The target was a PB1 domain-containing protein from Heteroscleromorpha.

Target sequence: MSLIVKASLYGNWGRPEPLETRRFSIDQEVATSFTYLTQKLAQVFSNLEADKIIVTYADADGDKVTISTDDELTEALSQFDGTIFRIAIKSKLIANYYA

Starting binder: NNISKKEKEEEEKIMRKLKRLYKKTRDAAGNILKIQKILSKKYPNMSKKKFSKMMNRIETRFMKYAKRKKEEEEGGGEEEDQ

This is the structural model for those sequences.
């Protein structure tokens, strides 16, 4: 049994459209591993580093909620009742947060 | 929002670089992220607001180009403006 993920990659400069959207599957036995998720995202999206990926989802209230741990991913999946798990991702941009 | 002639010339250079990268990689999103890294190093003192507006313009133009090129390769389209 597989979790179907639809991930939309955004830039940090305010455009509402994603740079790219990709769909992939994750085996249910590893679906609650945040490290596996970010490693898979780095394989699927070019020029992303797994430890630089910021993951968010929209909860039932429509709020943007960050996932950064296994527990947070498990919570997001426990509230998910559809067939496609939708996440938004960004890459941490190095130079702008030092200025 | 008007940008200077010098800024327009710089953005045209960036567009040419993005087009060259796209021909090699076919990874529009990755190329935009690479360009952001390059520009952030080139303009370390540019305000966050101005930098974001520049990136927004560049992304908008380049993604239109990339979509058109993908459609041309998939559809075999040429001379559709006849």
């Amino acid at each position: 049994m597989s979790l179907i993920v639809k991930a939309s990659l955004y830039g940090n400069w305010g455009r509402p459209e994603p740079l790219e959207t990709r769909r992939f599957s994750i085996d249910q036995e590893v679906a609650t591993s945040f490290t596996y998720l970010t490693q898979k995202l780095a394989q699927v999206f070019s020029n992303l580093e797994a430890d630089k990926i910021i993951v968010t989802y929209a909860d039932a209230d429509g709020d943007k909620v960050t996932i950064s741990t296994d527990d947070e991913l498990t919570e997001a999946l426990s509230q998910f009742d559809g067939t496609i798990f939708r996440i938004a991702i960004k890459s941490k941009l190095i130079a702008n947060y030092y200025a | 929002n008007n940008i200077s002639k010098k800024e327009k010339e710089e953005e045209e250079k960036i567009m040419r670089k993005l087009k060259r990268l796209y021909k090699k990689t076919r990874d529009a999103a990755g190329n935009i992220l690479k360009i952001q890294k390059i520009l952030s190093k080139k303009y370390p003192n540019m305000s966050k607001k101005k930098f974001s507006k520049m990136m927004n313009r560049i992304e908008t133009r380049f993604m239109k180009y990339a979509k058109r090129k993908k459609e041309e390769e998939e559809g075999g389209g040429e001379e559709e403006d006849q």

All structures and effects on binding described here were predicted by a computational model rather than measured.

## Trial 1: positions 29 and 55

The binder's Ala29, against the target's Leu19 and Glu20, went to Tyr, and Met55, against the target's Trp13, went to Phe. Predicted affinity went down. The model could not place this variant confidently; a ring may have been too bulky for alanine's space.

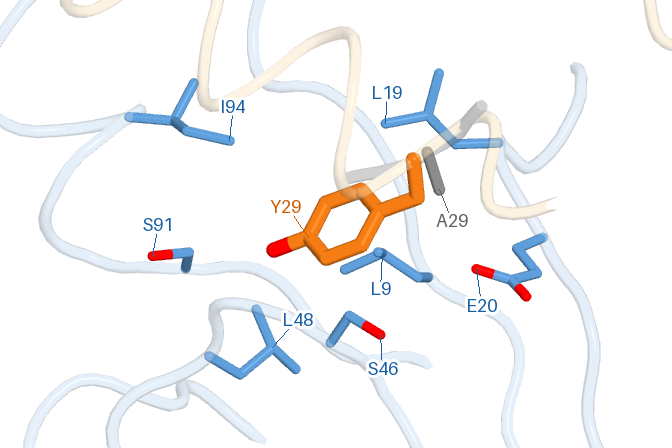
Ala29 to Tyr near target Leu19 and Glu20, with the old side chain gray, the new one orange and the target blue. Only one of the repeated predictions is pictured each time, with dashes for its possible hydrogen bonds; a bond that most other predictions lack is treated as absent in the text.

## Trial 2: positions 29, 32 and 59

Three binder residues touching the target's Leu19 changed: Ala29 to Ser, Ile32 to Arg and Glu59 to Leu. Ile32 and Glu59 also contacted the target's Trp13, and Glu59 formed a salt bridge with its Arg15. The modelled hold loosened. No reliable pose emerged, perhaps because a nonpolar patch gained polar groups while Arg15 lost its partner.

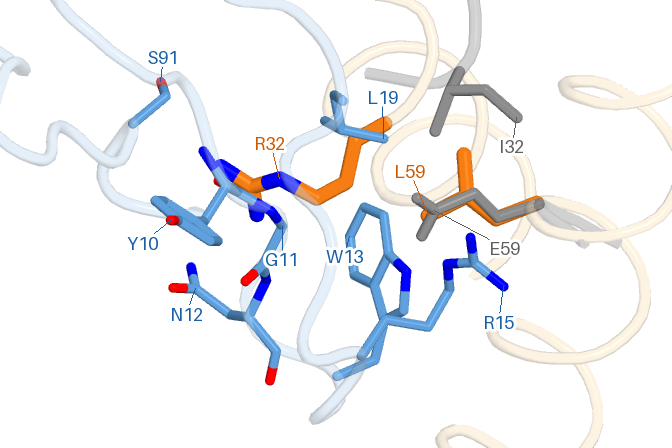
Ile32 to Arg and Glu59 to Leu, overlaid on the earlier pose near target Trp13, Arg15 and Leu19.

## Trial 3: positions 40 and 56

The binder's Ser40, which grazed the target's Ala95, went to Val, and Asn56, against the target's Arg15, went to Asp. The pair was about neutral for predicted binding and was not kept. Val40 only brushed the target's Leu93, and Asp56 its Trp13 and Arg15, so the new charge apparently found little use.

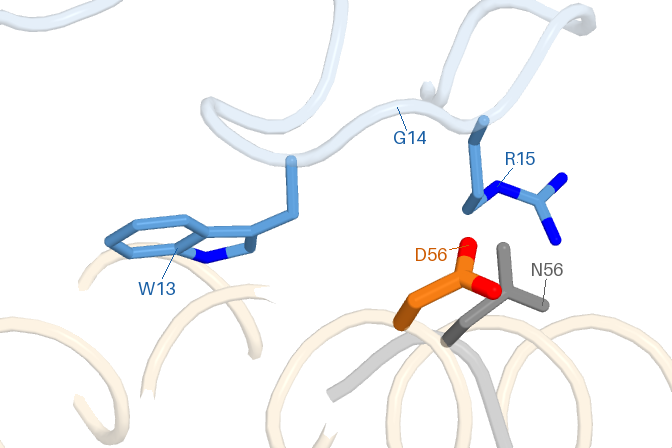
Asn56 to Asp beside target Trp13 and Arg15.

## Trial 4: positions 29 and 59

The binder's Ala29 went to Gln and Glu59 to Ile; both had touched the target's Leu19. Predicted affinity fell, leaving the pose uncertain. Glutamine may have crowded the site, and isoleucine could not reproduce glutamate's bonds to the target's Trp13 and Arg15.

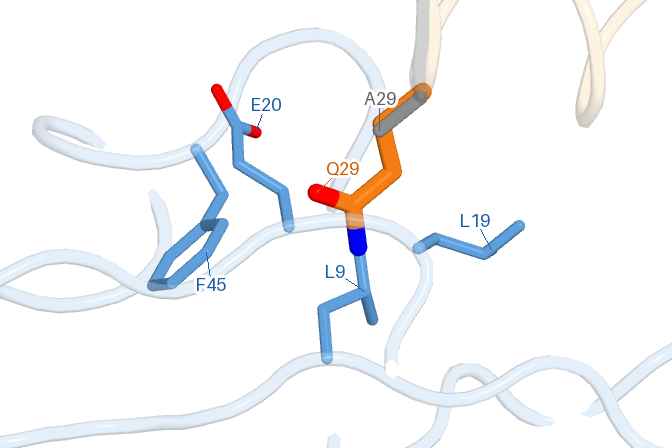
Ala29 to Gln, overlaid on the earlier pose near target Leu19 and Glu20.

## Trial 5: positions 27 and 56

The binder's Asp27, a loop residue hydrogen-bonded to the target's Ser46 and close to its like-charged Glu20, went to Tyr. Asn56, against the target's Arg15, went to Asp. The computed hold weakened, with no dependable pose. Since Asp56 had been tolerated in trial 3, the bulky tyrosine was the likelier cause.

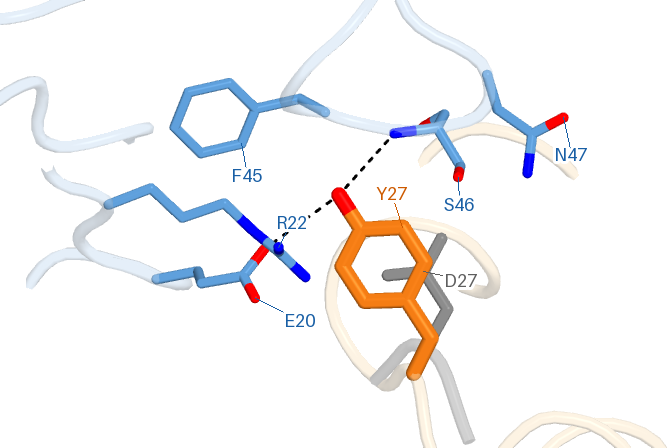
Asp27 to Tyr near target Glu20 and Ser46.

## Trial 6: positions 30, 40 and 60

The binder's Gly30 went to Gln, Ser40 to Asp and Thr60 to Ile. Ser40 had grazed the target's Ala95, while Gly30's backbone had hydrogen-bonded to its Asn47, and Thr60 to its Arg15. The combination was unfavorable for predicted binding. The complex was poorly defined; a side chain at 30 may have obstructed the backbone's approach, and isoleucine lacked threonine's hydroxyl.

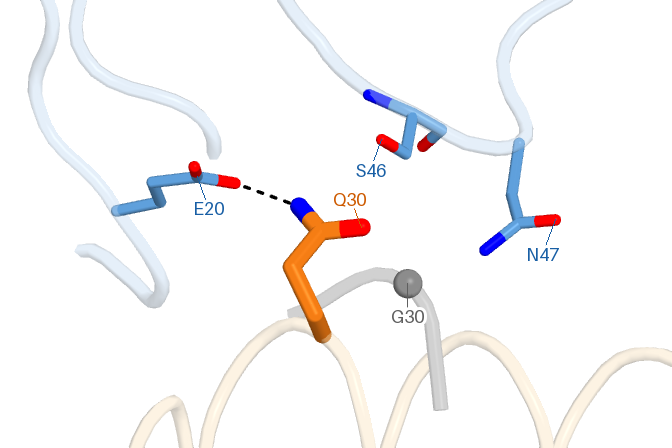
Gly30 to Gln near target Ser46 and Asn47.

## Trial 7: positions 52 and 63

The binder's Ser52, against the target's Trp13, went to Ile, and Met63, against the target's Leu19, went to Asp. Predicted affinity dropped, and the model settled on no clear arrangement. Pressing a charge against leucine was plausibly costly, though neither replacement was tested alone.

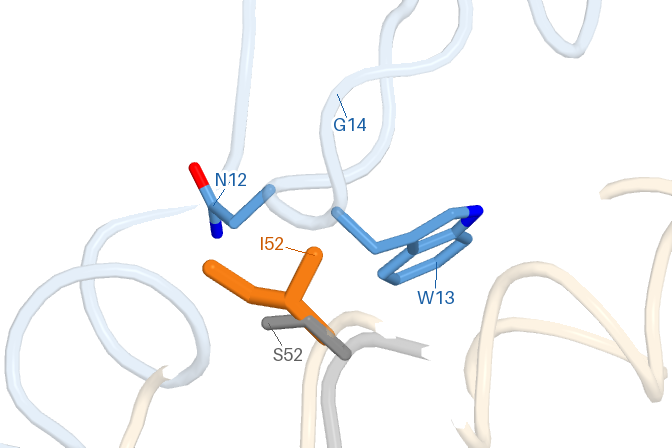
Ser52 to Ile beside target Trp13.

## Trial 8: positions 27 and 29

The binder's Asp27 went to Glu and Ala29 to Gln, lengthening two side chains near the target's Glu20. The modelled grip loosened. No trustworthy pose came back, but Glu27 retained the potentially repulsive charge, and Gln29 may have lacked room.

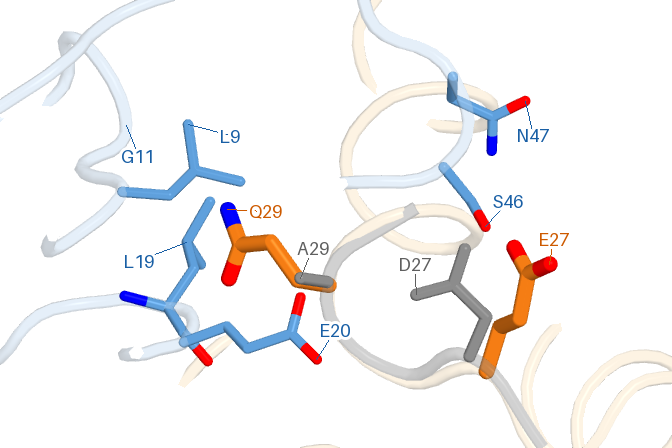
Asp27 to Glu and Ala29 to Gln, overlaid on the earlier pose near target Leu19, Glu20 and Ser46.

## Trial 9: positions 29, 51 and 55

The binder's Ala29, against the target's Leu19 and Glu20, went to Phe. Phe51, without a steady contact, went to Met, and Met55, against the target's Trp13, to Tyr. The set was unfavorable for predicted binding, and its placement was unresolved. Ala29 had now fared worse as Tyr, Ser, Gln and Phe, suggesting a small, nonpolar site, although other replacements always accompanied it.

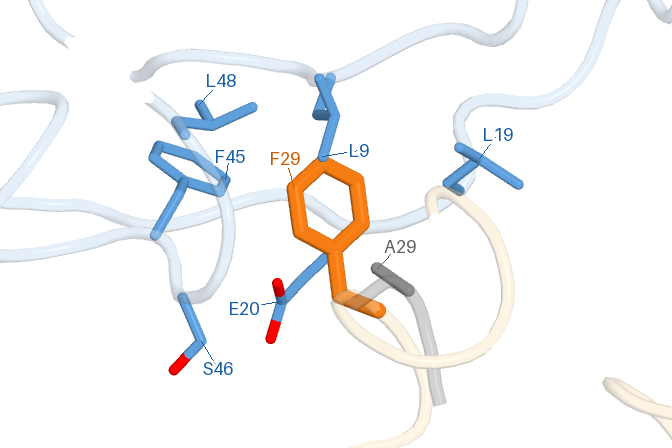
Ala29 to Phe, overlaid on the earlier pose near target Leu19 and Glu20.

## Trial 10: positions 44, 45 and 62

The binder's Pro44 went to Lys and Asn45 to Gly, in the loop between helices 2 and 3, while Phe62 went to His in helix 3. None had steadily touched the target. Predicted affinity rose sharply, and this variant became the incumbent.

The new residues made no steady contacts either, but the interface shifted. The binder's Gln36 gained a hydrogen bond to the target's Trp13, Phe51 packed against that same ring, and Leu33 moved from the target's Leu19 to its Asn47. Ile32 lost Trp13, and Asn56 lost Arg15. A more flexible loop may have let the helices reseat, though no single replacement could be credited.

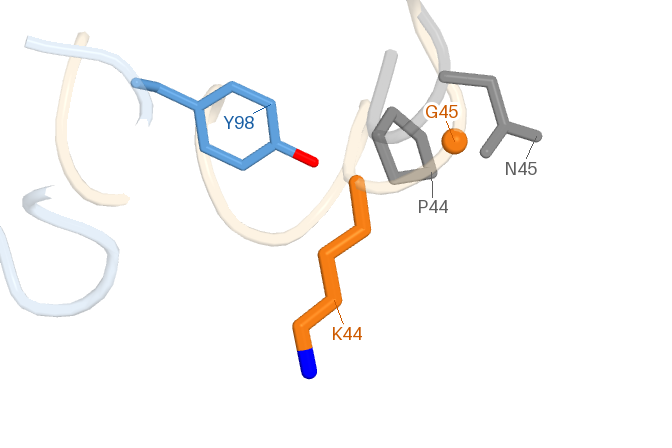
Pro44 to Lys and Asn45 to Gly, shown with target Tyr98.

## Trial 11: positions 27, 44 and 63

The incumbent's Asp27, bonded to the target's Ser46, went to Asn. Lys44, clear of the target, went to Ile, and Met63, against the target's Arg15 and Leu19, to Tyr. The computed hold loosened greatly.

Asn27 made only glancing contacts, Ile44 reached the target's Tyr97, and Tyr63 kept methionine's partners while hydrogen-bonding to Leu19's backbone. The binder's Thr60 lost its bond to Arg15, possibly displaced by the ring, but the contacts did not explain so large a drop.

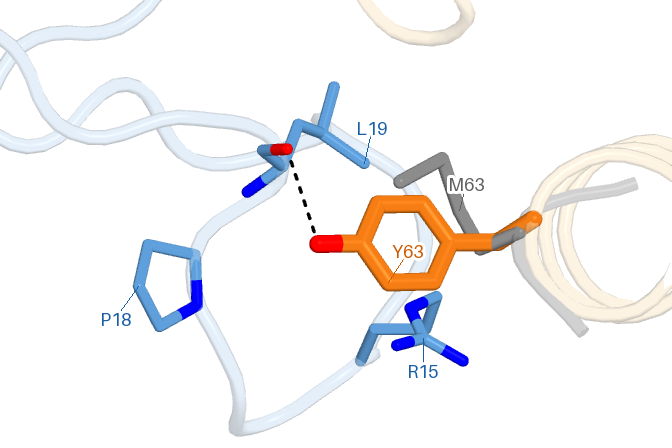
Met63 to Tyr beside target Arg15 and Leu19.

## Trial 12: positions 9 and 27

The binder's Glu9, in helix 1 without a steady target contact, went to Lys, and Asp27, near the target's Glu20 and Ser46, went to Asn. The pair was favorable for predicted binding and was carried forward. Lys9 made no steady contact, and Asn27 only skimmed the target's Glu20, Arg22 and Ser46. Relief of repulsion from Glu20 was a plausible reason, which also cast suspicion on trial 11's other two replacements.

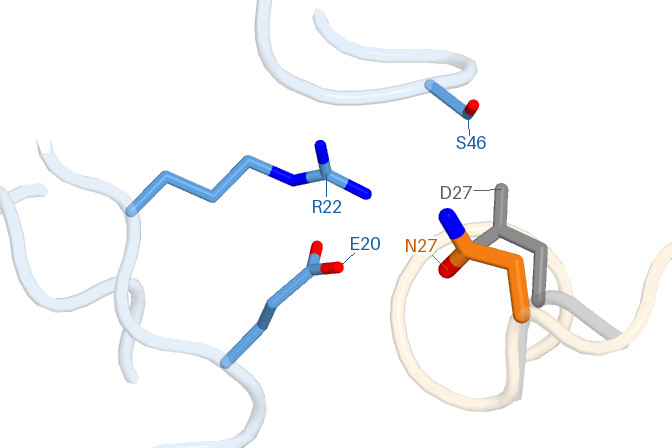
Asp27 to Asn near target Glu20, Arg22 and Ser46.

## Trial 13: positions 51 and 56

The binder's Phe51, against the target's Trp13 and Tyr98, went to Tyr. Asn56, which touched Trp13 and hydrogen-bonded to its backbone, went to Leu. Predicted affinity stayed about the same, and the incumbent remained. Tyr51 kept only Trp13, while Leu56 lay against Trp13 and the target's Arg15, perhaps trading a hydrogen bond for packing of similar value.

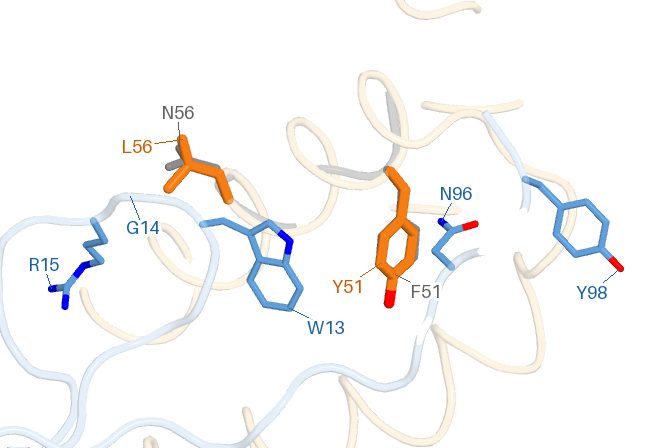
Phe51 to Tyr and Asn56 to Leu near target Trp13, Arg15 and Tyr98.

## Trial 14: positions 33 and 36

The binder's Leu33, against the target's Asn47 and Leu48, went to Met, and Gln36, hydrogen-bonded to the target's Trp13, went to His. The modelled hold became much weaker. Met33 kept leucine's partners, and His36 packed against Trp13 and the target's Leu93 without the hydrogen bond. That loss may have mattered, despite new bonds elsewhere, but methionine could have shared the blame.

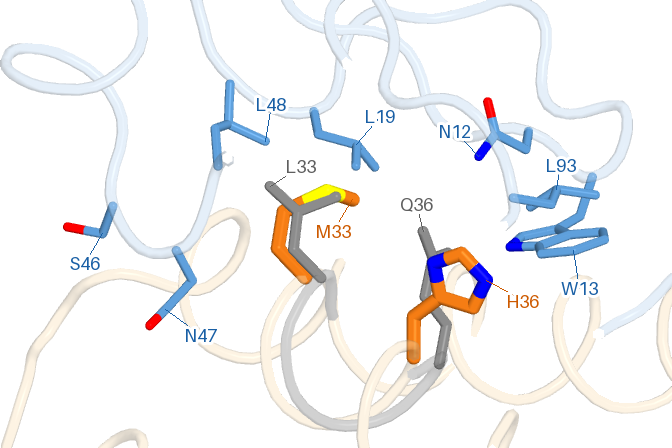
Leu33 to Met and Gln36 to His near target Trp13, Asn47, Leu48 and Leu93.

## Trial 15: positions 40 and 52

The binder's Ser40, now grazing the target's Tyr97, went to Val, and Ser52, against the target's Trp13, went to Glu. The pair was favorable for predicted binding and gave a new incumbent.

Both new side chains packed on Trp13, while the binder's Gln36 reached the target's Leu93 and Asn27 bonded to its Ser46. Fuller coverage of the tryptophan probably helped. Val40 had not packed on that ring in trial 3, so any benefit may have depended on the intervening changes or on Glu52.

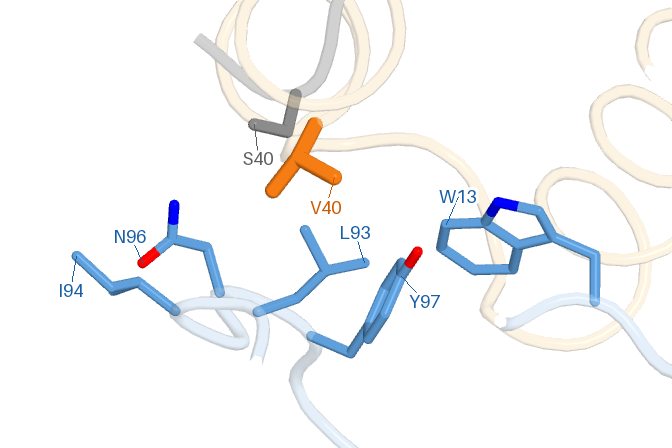
Ser40 to Val near target Trp13, Leu93 and Tyr97.

## Trial 16: positions 27 and 65

The binder's Asn27, bonded to the target's Ser46, went back to Asp, and Tyr65, without a steady contact, went to Trp. Predicted affinity went down. Asp27 kept the bond but again put negative charge near the target's Glu20, while Trp65 stayed off the interface. The binder's Ile32 and Gln36 also lost the target's Leu19 and Leu93, respectively. Together with trial 12, this pointed toward charge repulsion.

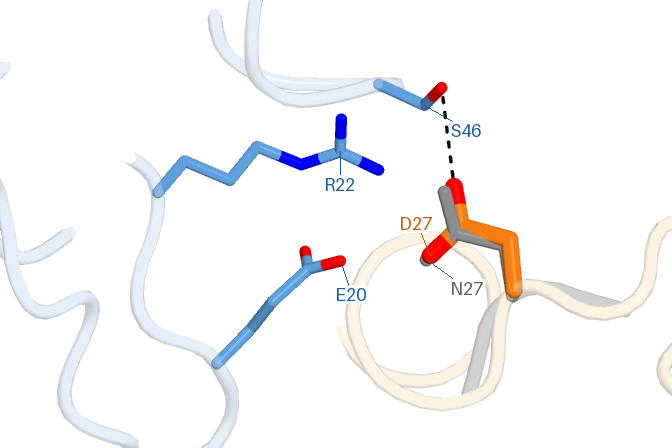
Asn27 to Asp near target Glu20, Arg22 and Ser46.

## What the target wanted

The best design came from trial 15, with a confidently modelled interface and far better predicted binding than the start. It carried Glu9 to Lys, Asp27 to Asn, Ser40 to Val, Pro44 to Lys, Asn45 to Gly, Ser52 to Glu and Phe62 to His.

Final binder: NNISKKEKKEEEKIMRKLKRLYKKTRNAAGNILKIQKILVKKYKGMSKKKFEKMMNRIETRHMKYAKRKKEEEEGGGEEEDQ

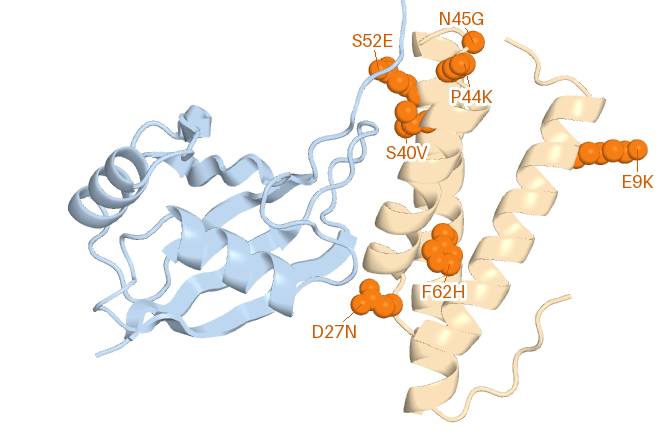
The final complex, with the target pale blue, the binder pale orange and the changed side chains as orange spheres.

The predictions favored surrounding the target's Trp13 with packing from the binder's Val40, Phe51, Glu52 and Met55, plus a hydrogen bond from Gln36. Position 56 appeared more tolerant. Around the target's Leu19, they favored a small Ala29 and nonpolar Ile32 and Met63, with Glu59 and Thr60 meeting the neighboring Arg15. Along the target's Ser46 to Glu49 loop, the preferred binder offered a neutral hydrogen-bonding Asn27, an unobstructed Gly30 backbone, Leu33 for packing and Lys37 for a salt bridge. Lys44 and Gly45 in the binder's own loop may have helped position these contacts.

With the caveat that replacements always came in groups, the predictions argued against negative charge or a bulky ring at binder position 27, larger or polar residues at 29, charge against the target's Leu19, and giving up Gln36's hydrogen bond to the target's Trp13.